# Nanobody variants against methylmalonyl-CoA epimerase

Target, methylmalonyl-CoA epimerase: MDTCIHHIAIAVHDLDAALTFYRDVLGLEVVERRAVPEEGVEIAFLPVGEGKIELLQPLSEEGGVARFLEKRGEGMHHVCLRVSDIEAAMERLRAAGARLLSEEPQVGARGTRYAFIHPKSAHGVLLELYEVAE

Starting nanobody, numbered sequentially along the chain: QWQLVESGGGLVQAGGSLRLSCTASGFTSGNYFMGWYRQTAGNEREWVANIYRDGSTDYADSVKGRFTISRDNAKNTVYLQMNSLKPEDTAVYYCAADVFGRFQFDEYWGQGTPVTVSS

The predicted pose of the binder on its target:
Amino acid sequence: MDTCIHHIAIAVHDLDAALTFYRDVLGLEVVERRAVPEEGVEIAFLPVGEGKIELLQPLSEEGGVARFLEKRGEGMHHVCLRVSDIEAAMERLRAAGARLLSEEPQVGARGTRYAFIHPKSAHGVLLELYEVAE
Amino acid sequence: QWQLVESGGGLVQAGGSLRLSCTASGFTSGNYFMGWYRQTAGNEREWVANIYRDGSTDYADSVKGRFTISRDNAKNTVYLQMNSLKPEDTAVYYCAADVFGRFQFDEYWGQGTPVTVSS
């Protein structure tokens, strides 16, 4: 099973302030910055090797990222792992007793498939599995 | 904005049955599932059962074969049918909704419904 980090998502209060550290101090390049109004967030992607850091800022006091910040403060929201065969990965996880959020992979934009693993199975980390369409 | 309301708890004799209900409201979006947990005084909450959006289910070993989780999507309600109850099933039962996604990382809990199984 070929597995690598696709991205690490970090919730922040203010994207410009976070970029002062990640872009200006760490020297990472922002390759995409856009609003996702339907989800109430603004995002920025910063490549690191073959993976990315994804910064998430809420656009209002409502929505999932805003609630995350209120309960947990700034920090890691989820880790996304890219896998070559998501169905095989899910079956292996299920056999080991991990709690998946769905029985089958969900289909996202551009034909990608994804699934989430309950944080209780991953020592408090929300894990996403991600399979890129060929 | 999720609100969860449990009902159906009470006192029951060992060997008896009880059905818990949890009605969810305020749902907006996201990938989620619902489940039941239970807690005795001085202990951590113990997972009991989950039901996923596709209708599949998972159970803790301690309740397999005795408890059944089910859902009525039209009523946005999840049920826990508890059969062959034992005194060790005595606990406060909590309904939970776990809502996760690229922009969601939330756990919502009901206030709990106490269940007492007398010997």

All structures and binding changes here are a model's predictions, not measurements.

## Glutamate in place of Arg102

The nanobody's Arg102, in CDR3, touches target His78 and forms a salt bridge with Glu128. What does glutamate do here?

It is predicted to stabilize the complex, so this mutant becomes the template, the design on which further changes are made. The nanobody shifts, and Glu102 lies against target Tyr114 and Tyr130, hydrogen-bonding to Tyr130 and, through its backbone, to Glu39 and Tyr114. These contacts may outweigh the lost salt bridge and the like charge of Glu39.

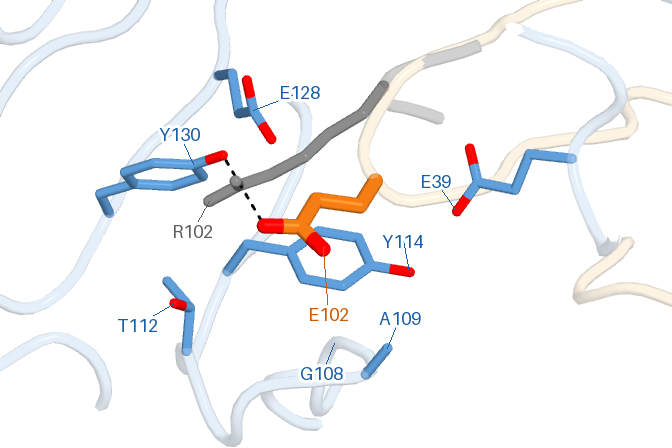
Glutamate (orange) in place of Arg102 (gray), with target residues in blue, including Glu39, Tyr114, Glu128 and Tyr130. These views use one predicted model apiece and draw its polar contacts as dashes; the discussion ignores those that don't recur across predictions.

## Leucine in place of Phe100

Phe100 in CDR3 rests on target Leu101 and Gln106. How does leucine compare?

Leucine is predicted to destabilize the complex and is not kept. It touches target Leu101 and Phe116, but the binder's Glu102 loses hold of target Tyr130, suggesting that the ring helps position the loop.

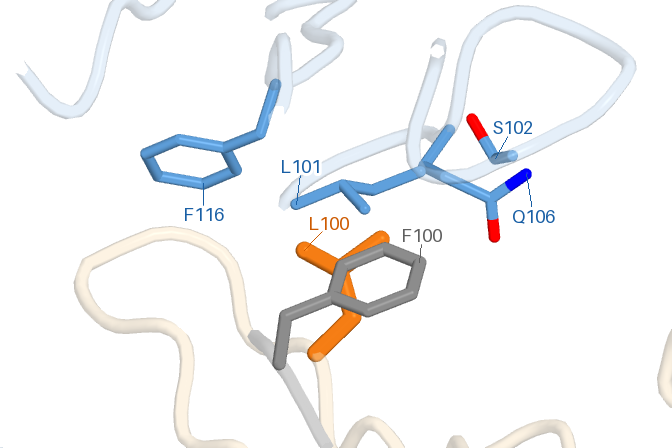
Leucine in place of Phe100, with target Leu101, Gln106 and Phe116.

## Serine in place of Glu102

The template's Glu102 engages target Glu39, Tyr114 and Tyr130. What happens with serine?

A large destabilization is predicted, and glutamate stays. The mutant cannot be placed reliably on the target, so its contacts are unknown. Serine may be too short to reach the tyrosines.

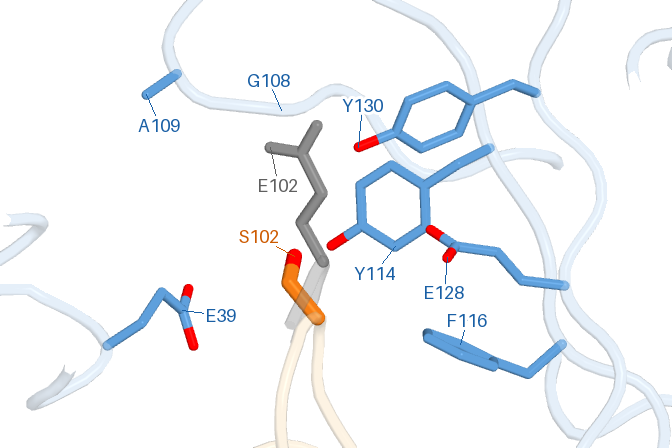
Serine in place of Glu102, with target Glu39, Tyr114 and Tyr130.

## Histidine in place of Ser56

Ser56 in CDR2 hydrogen-bonds to target Glu103. What is the effect of histidine?

Predicted stability is about the same, and the template keeps serine. Histidine leans against Glu103 without the hydrogen bond, apparently an even trade.

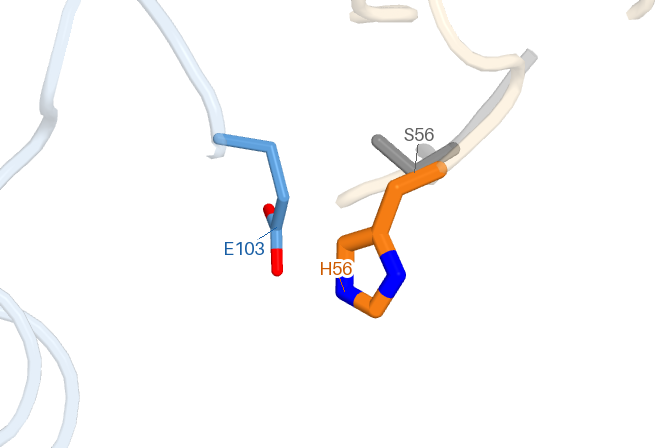
Histidine in place of Ser56, with target Glu103.

## Arginine in place of Gly101, aspartate in place of Glu102

In CDR3, Gly101 grazes target Glu39, Tyr114 and Phe116, while Glu102 reaches target Tyr130. How do arginine at 101 and aspartate at 102 fare together?

The pair is predicted to destabilize the complex severely and is dropped. No dependable arrangement emerges. Added bulk at 101 or shorter reach at 102 could be responsible, and this mutant cannot separate them.

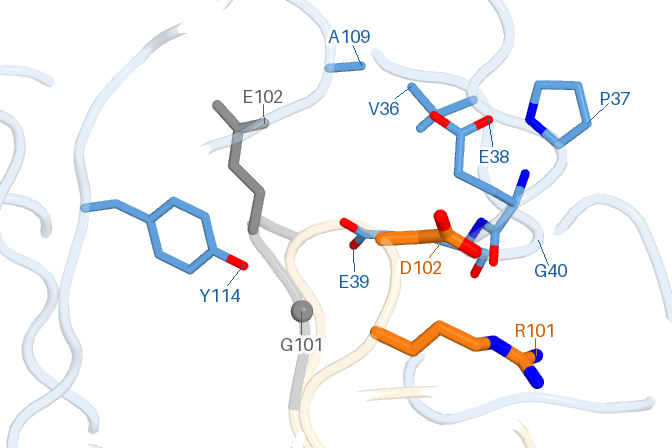
Arginine in place of Gly101 and aspartate in place of Glu102, overlaid on the template's pose, with target Glu38, Glu39 and Tyr114.

## Serine in place of both Phe33 and Glu102

Phe33 in CDR1 sits against target Leu101, and Glu102 in CDR3 against target Tyr114 and Tyr130. What if both become serine?

This is predicted to destabilize the complex, so the template stands. Ser33 only brushes Leu101, and Ser102 bonds to target Glu39 but loses the tyrosines. Reduced packing is a plausible cause, though the contacts do not explain why the penalty is milder than with Ser102 alone.

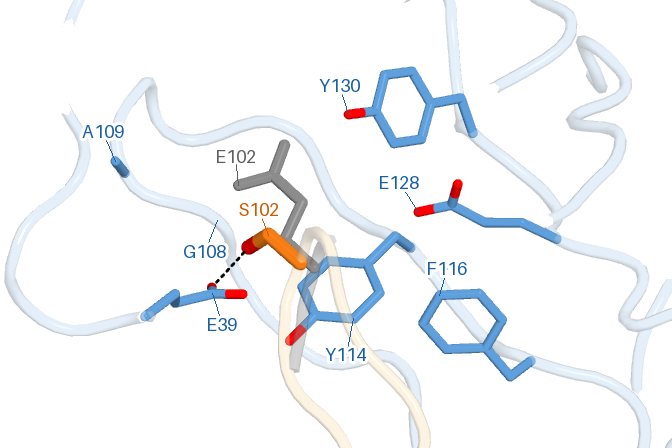
Serine in place of Glu102, with target Glu39, Tyr114 and Tyr130.

## Isoleucine in place of Tyr52

Tyr52 in CDR2 covers target Leu101 and Ser102 and hydrogen-bonds to the backbone of Leu100. What does isoleucine do there?

The prediction is a less stable complex, and tyrosine stays. Ile52 loses those contacts and merely skims target Glu103. Its shorter, branched side chain probably cannot span this stretch.

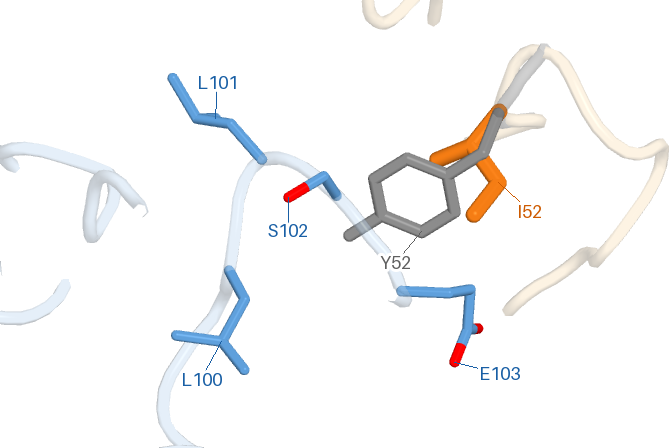
Isoleucine in place of Tyr52, with target Leu100 through Glu103.

## Arginine in place of Gly101

The binder's Gly101 lightly touches target Glu39, Tyr114 and Phe116. What does arginine do as the only change?

It is predicted to destabilize the complex greatly and is set aside. With no reliable structure, the cause is uncertain, but the loop may need glycine's small size or flexibility. This change alone could account for the result of the earlier pair with aspartate.

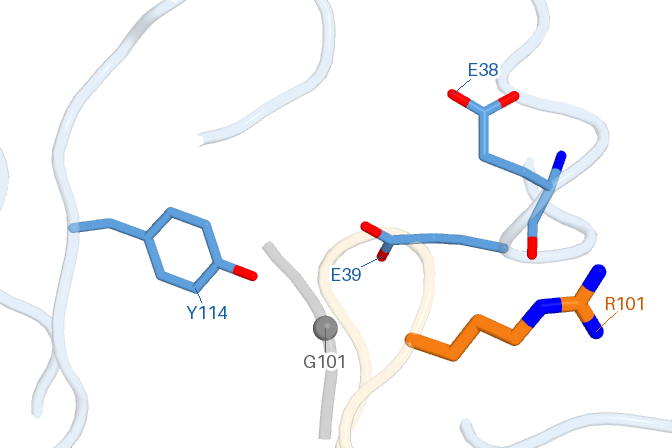
Arginine in place of Gly101, overlaid on the template's pose, with target Glu38, Glu39 and Tyr114.

## Valine in place of Glu102, aspartate in place of Glu107

In CDR3, Glu102 bonds to target Glu39, Tyr114 and Tyr130, while Glu107 bonds to target His118 and, through its backbone, Arg67. What follows from valine at 102 and aspartate at 107?

Predicted stability falls sharply, and neither change is kept. The mutant has no trustworthy placement. Valine cannot form a side-chain hydrogen bond and aspartate shortens the reach, so either may contribute.

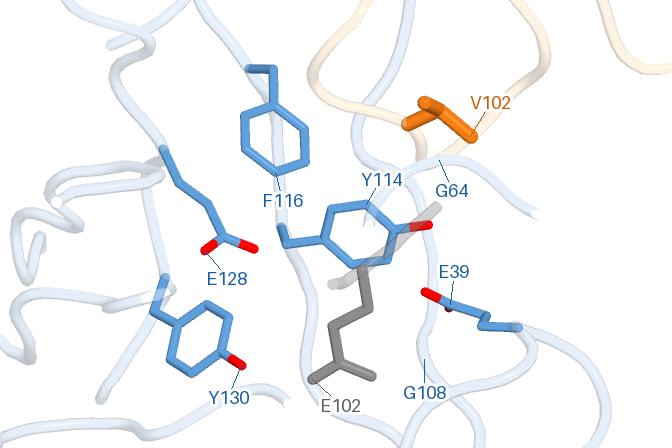
Valine in place of Glu102, overlaid on the template's pose, with target Glu39, Tyr114 and Tyr130.

## Leucine in place of Phe33, serine in place of Asp54

Phe33 in CDR1 contacts target Leu101, and Asp54 in CDR2 lies against target Glu103. How do leucine at 33 and serine at 54 compare?

Together they are predicted to stabilize the complex greatly, giving a new template. Leu33 keeps the contact with Leu101, which the binder's Asp98 now also touches, and Ser54 hydrogen-bonds to Glu103. Replacing an acid beside another acid with a hydrogen-bond donor plausibly helps, but neither change is tested alone.

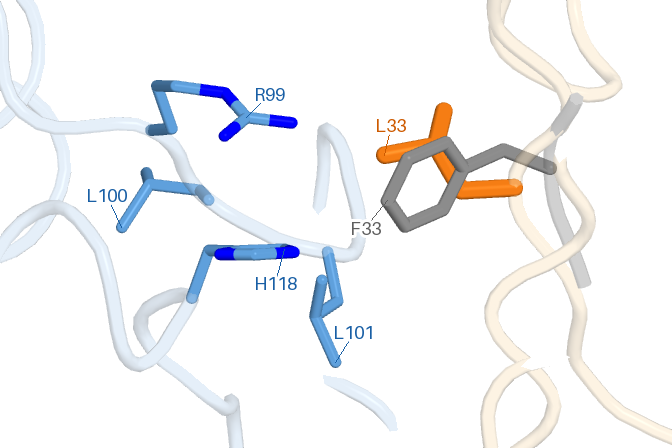
Leucine in place of Phe33, with target Arg99, Leu100, Leu101 and His118.

## Arginine in place of Tyr52, histidine in place of Tyr108

The binder's Tyr52 runs along target Leu100 through Glu103, and Tyr108 in CDR3 rests on target Arg67. What happens with arginine at 52 and histidine at 108?

The complex is predicted to be about as stable as before, and the template is unchanged. Both new residues preserve the tyrosines' contacts, which may explain the tolerance despite some reshuffling elsewhere.

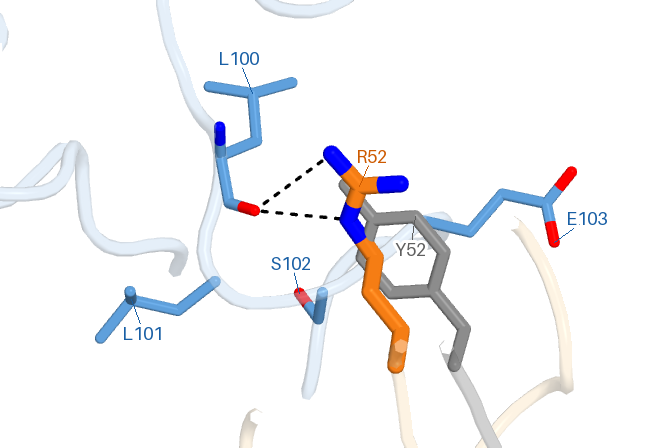
Arginine in place of Tyr52, with target Leu100 through Glu103.

## Phenylalanine in place of Tyr52

Besides packing, the binder's Tyr52 hydrogen-bonds to the backbone of target Leu100. How does phenylalanine, which lacks the hydroxyl, fare?

Essentially no change in stability is predicted, so tyrosine remains. Phe52 loses the bond but still covers target Leu101, Ser102 and Glu103, suggesting that packing matters more here.

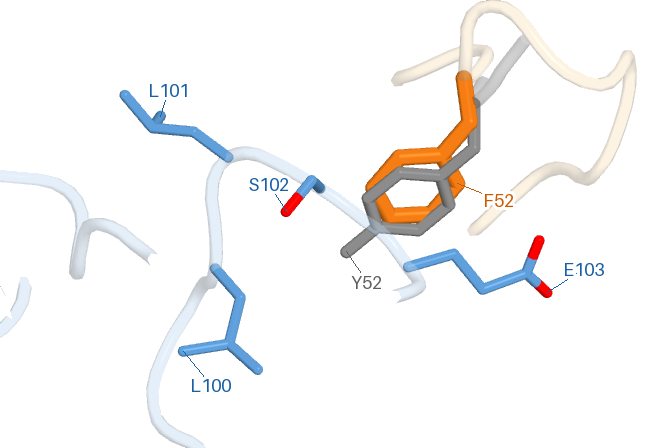
Phenylalanine in place of Tyr52, with target Leu100 through Glu103.

## Glycine in place of Tyr108

The binder's Tyr108 lies against target Arg67. What is the effect of glycine?

Glycine is predicted to destabilize the complex strongly and is not adopted. It makes no lasting target contact, and although the binder's Trp2 now meets Arg67, contacts elsewhere disappear. A ring at 108 may brace this part of the interface.

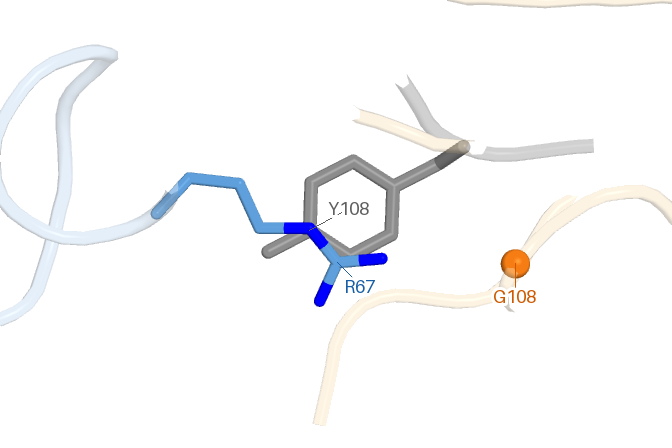
Glycine in place of Tyr108, with target Arg67 and the template overlaid on the mutant's pose.

## Glycine in place of Ser56

The binder's Ser56 offers its hydroxyl to target Glu103. What does glycine do here?

This change is predicted to stabilize the complex and joins the template. Gly56 bonds to Glu103 through its backbone, perhaps because glycine lets the turn adjust. Elsewhere, the binder's Gln1 and Asp98 gain bonds to target Arg67 and His118 respectively, while its Tyr52 loses the bond to target Leu100.

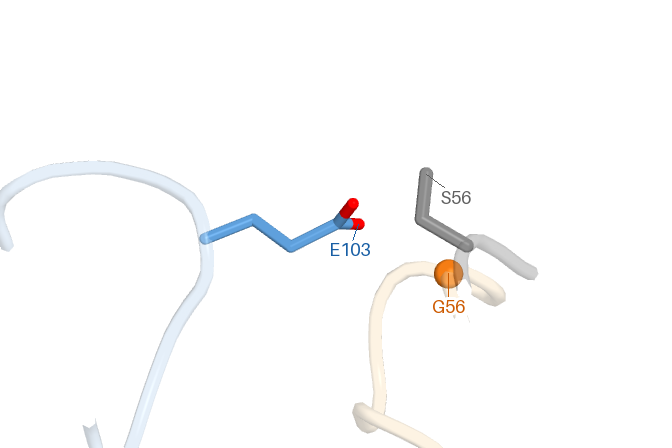
Glycine in place of Ser56, with target Glu103.

## Asparagine in place of Ser29, phenylalanine in place of Gly101

Ser29 in CDR1 bonds to the backbone of target Glu38, and Gly101 in CDR3 grazes target Glu39, Tyr114 and Phe116. What comes of asparagine at 29 and phenylalanine at 101?

A far less stable complex is predicted, and both are discarded. The nanobody shifts, and neither new residue holds a target contact. Bulk at 101 is a likely cause, given the arginine result, but Asn29 may contribute.

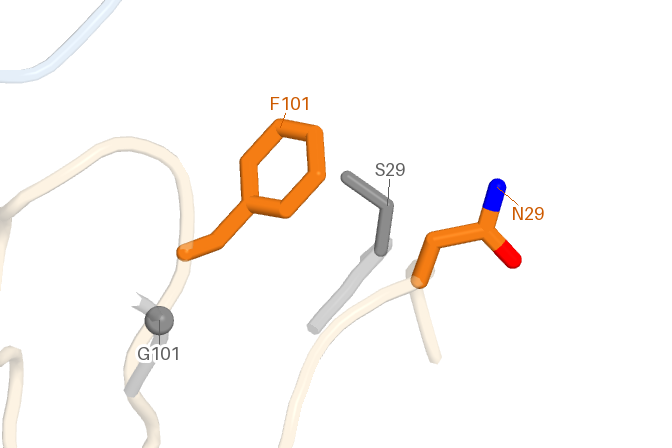
Asparagine in place of Ser29 and phenylalanine in place of Gly101, with the template overlaid on the mutant's pose.

## The resulting design and what the target favors

The best design carries Leu33, Ser54, Gly56 and Glu102. Its interface is modelled with confidence, and its complex is predicted to be far more stable than the starting one.

Final nanobody: QWQLVESGGGLVQAGGSLRLSCTASGFTSGNYLMGWYRQTAGNEREWVANIYRSGGTDYADSVKGRFTISRDNAKNTVYLQMNSLKPEDTAVYYCAADVFGEFQFDEYWGQGTPVTVSS

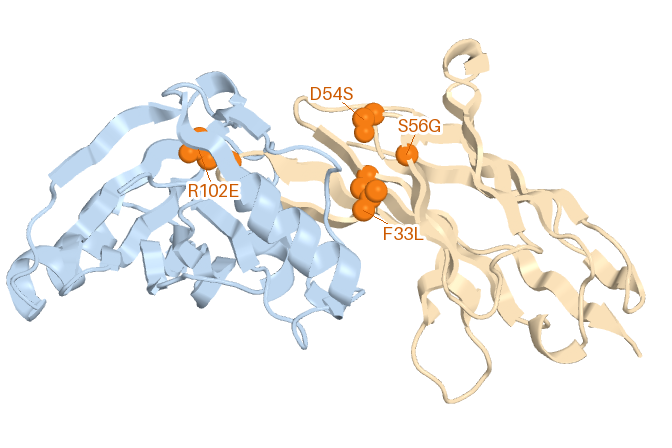
The whole final complex, with the target pale blue, the nanobody pale orange and side chains that differ from the start as orange spheres.

In the binder's CDR3, the predictions favor phenylalanine at 100, glycine at 101, glutamate at 102 reaching target Tyr114 and Tyr130, and a ring at 108 against target Arg67. The binder's Phe103 and Phe105 supply hydrophobic packing, and its Asp106 pairs with target Arg67 and Lys71, though none of these three is varied.

Along target Leu101 through Glu103, the predictions favor a long or aromatic side chain at binder position 52, glycine at 56, and leucine at 33 together with serine at 54. They argue against bulk at 101, a shortened side chain at 102, leucine at 100, isoleucine at 52 and glycine at 108.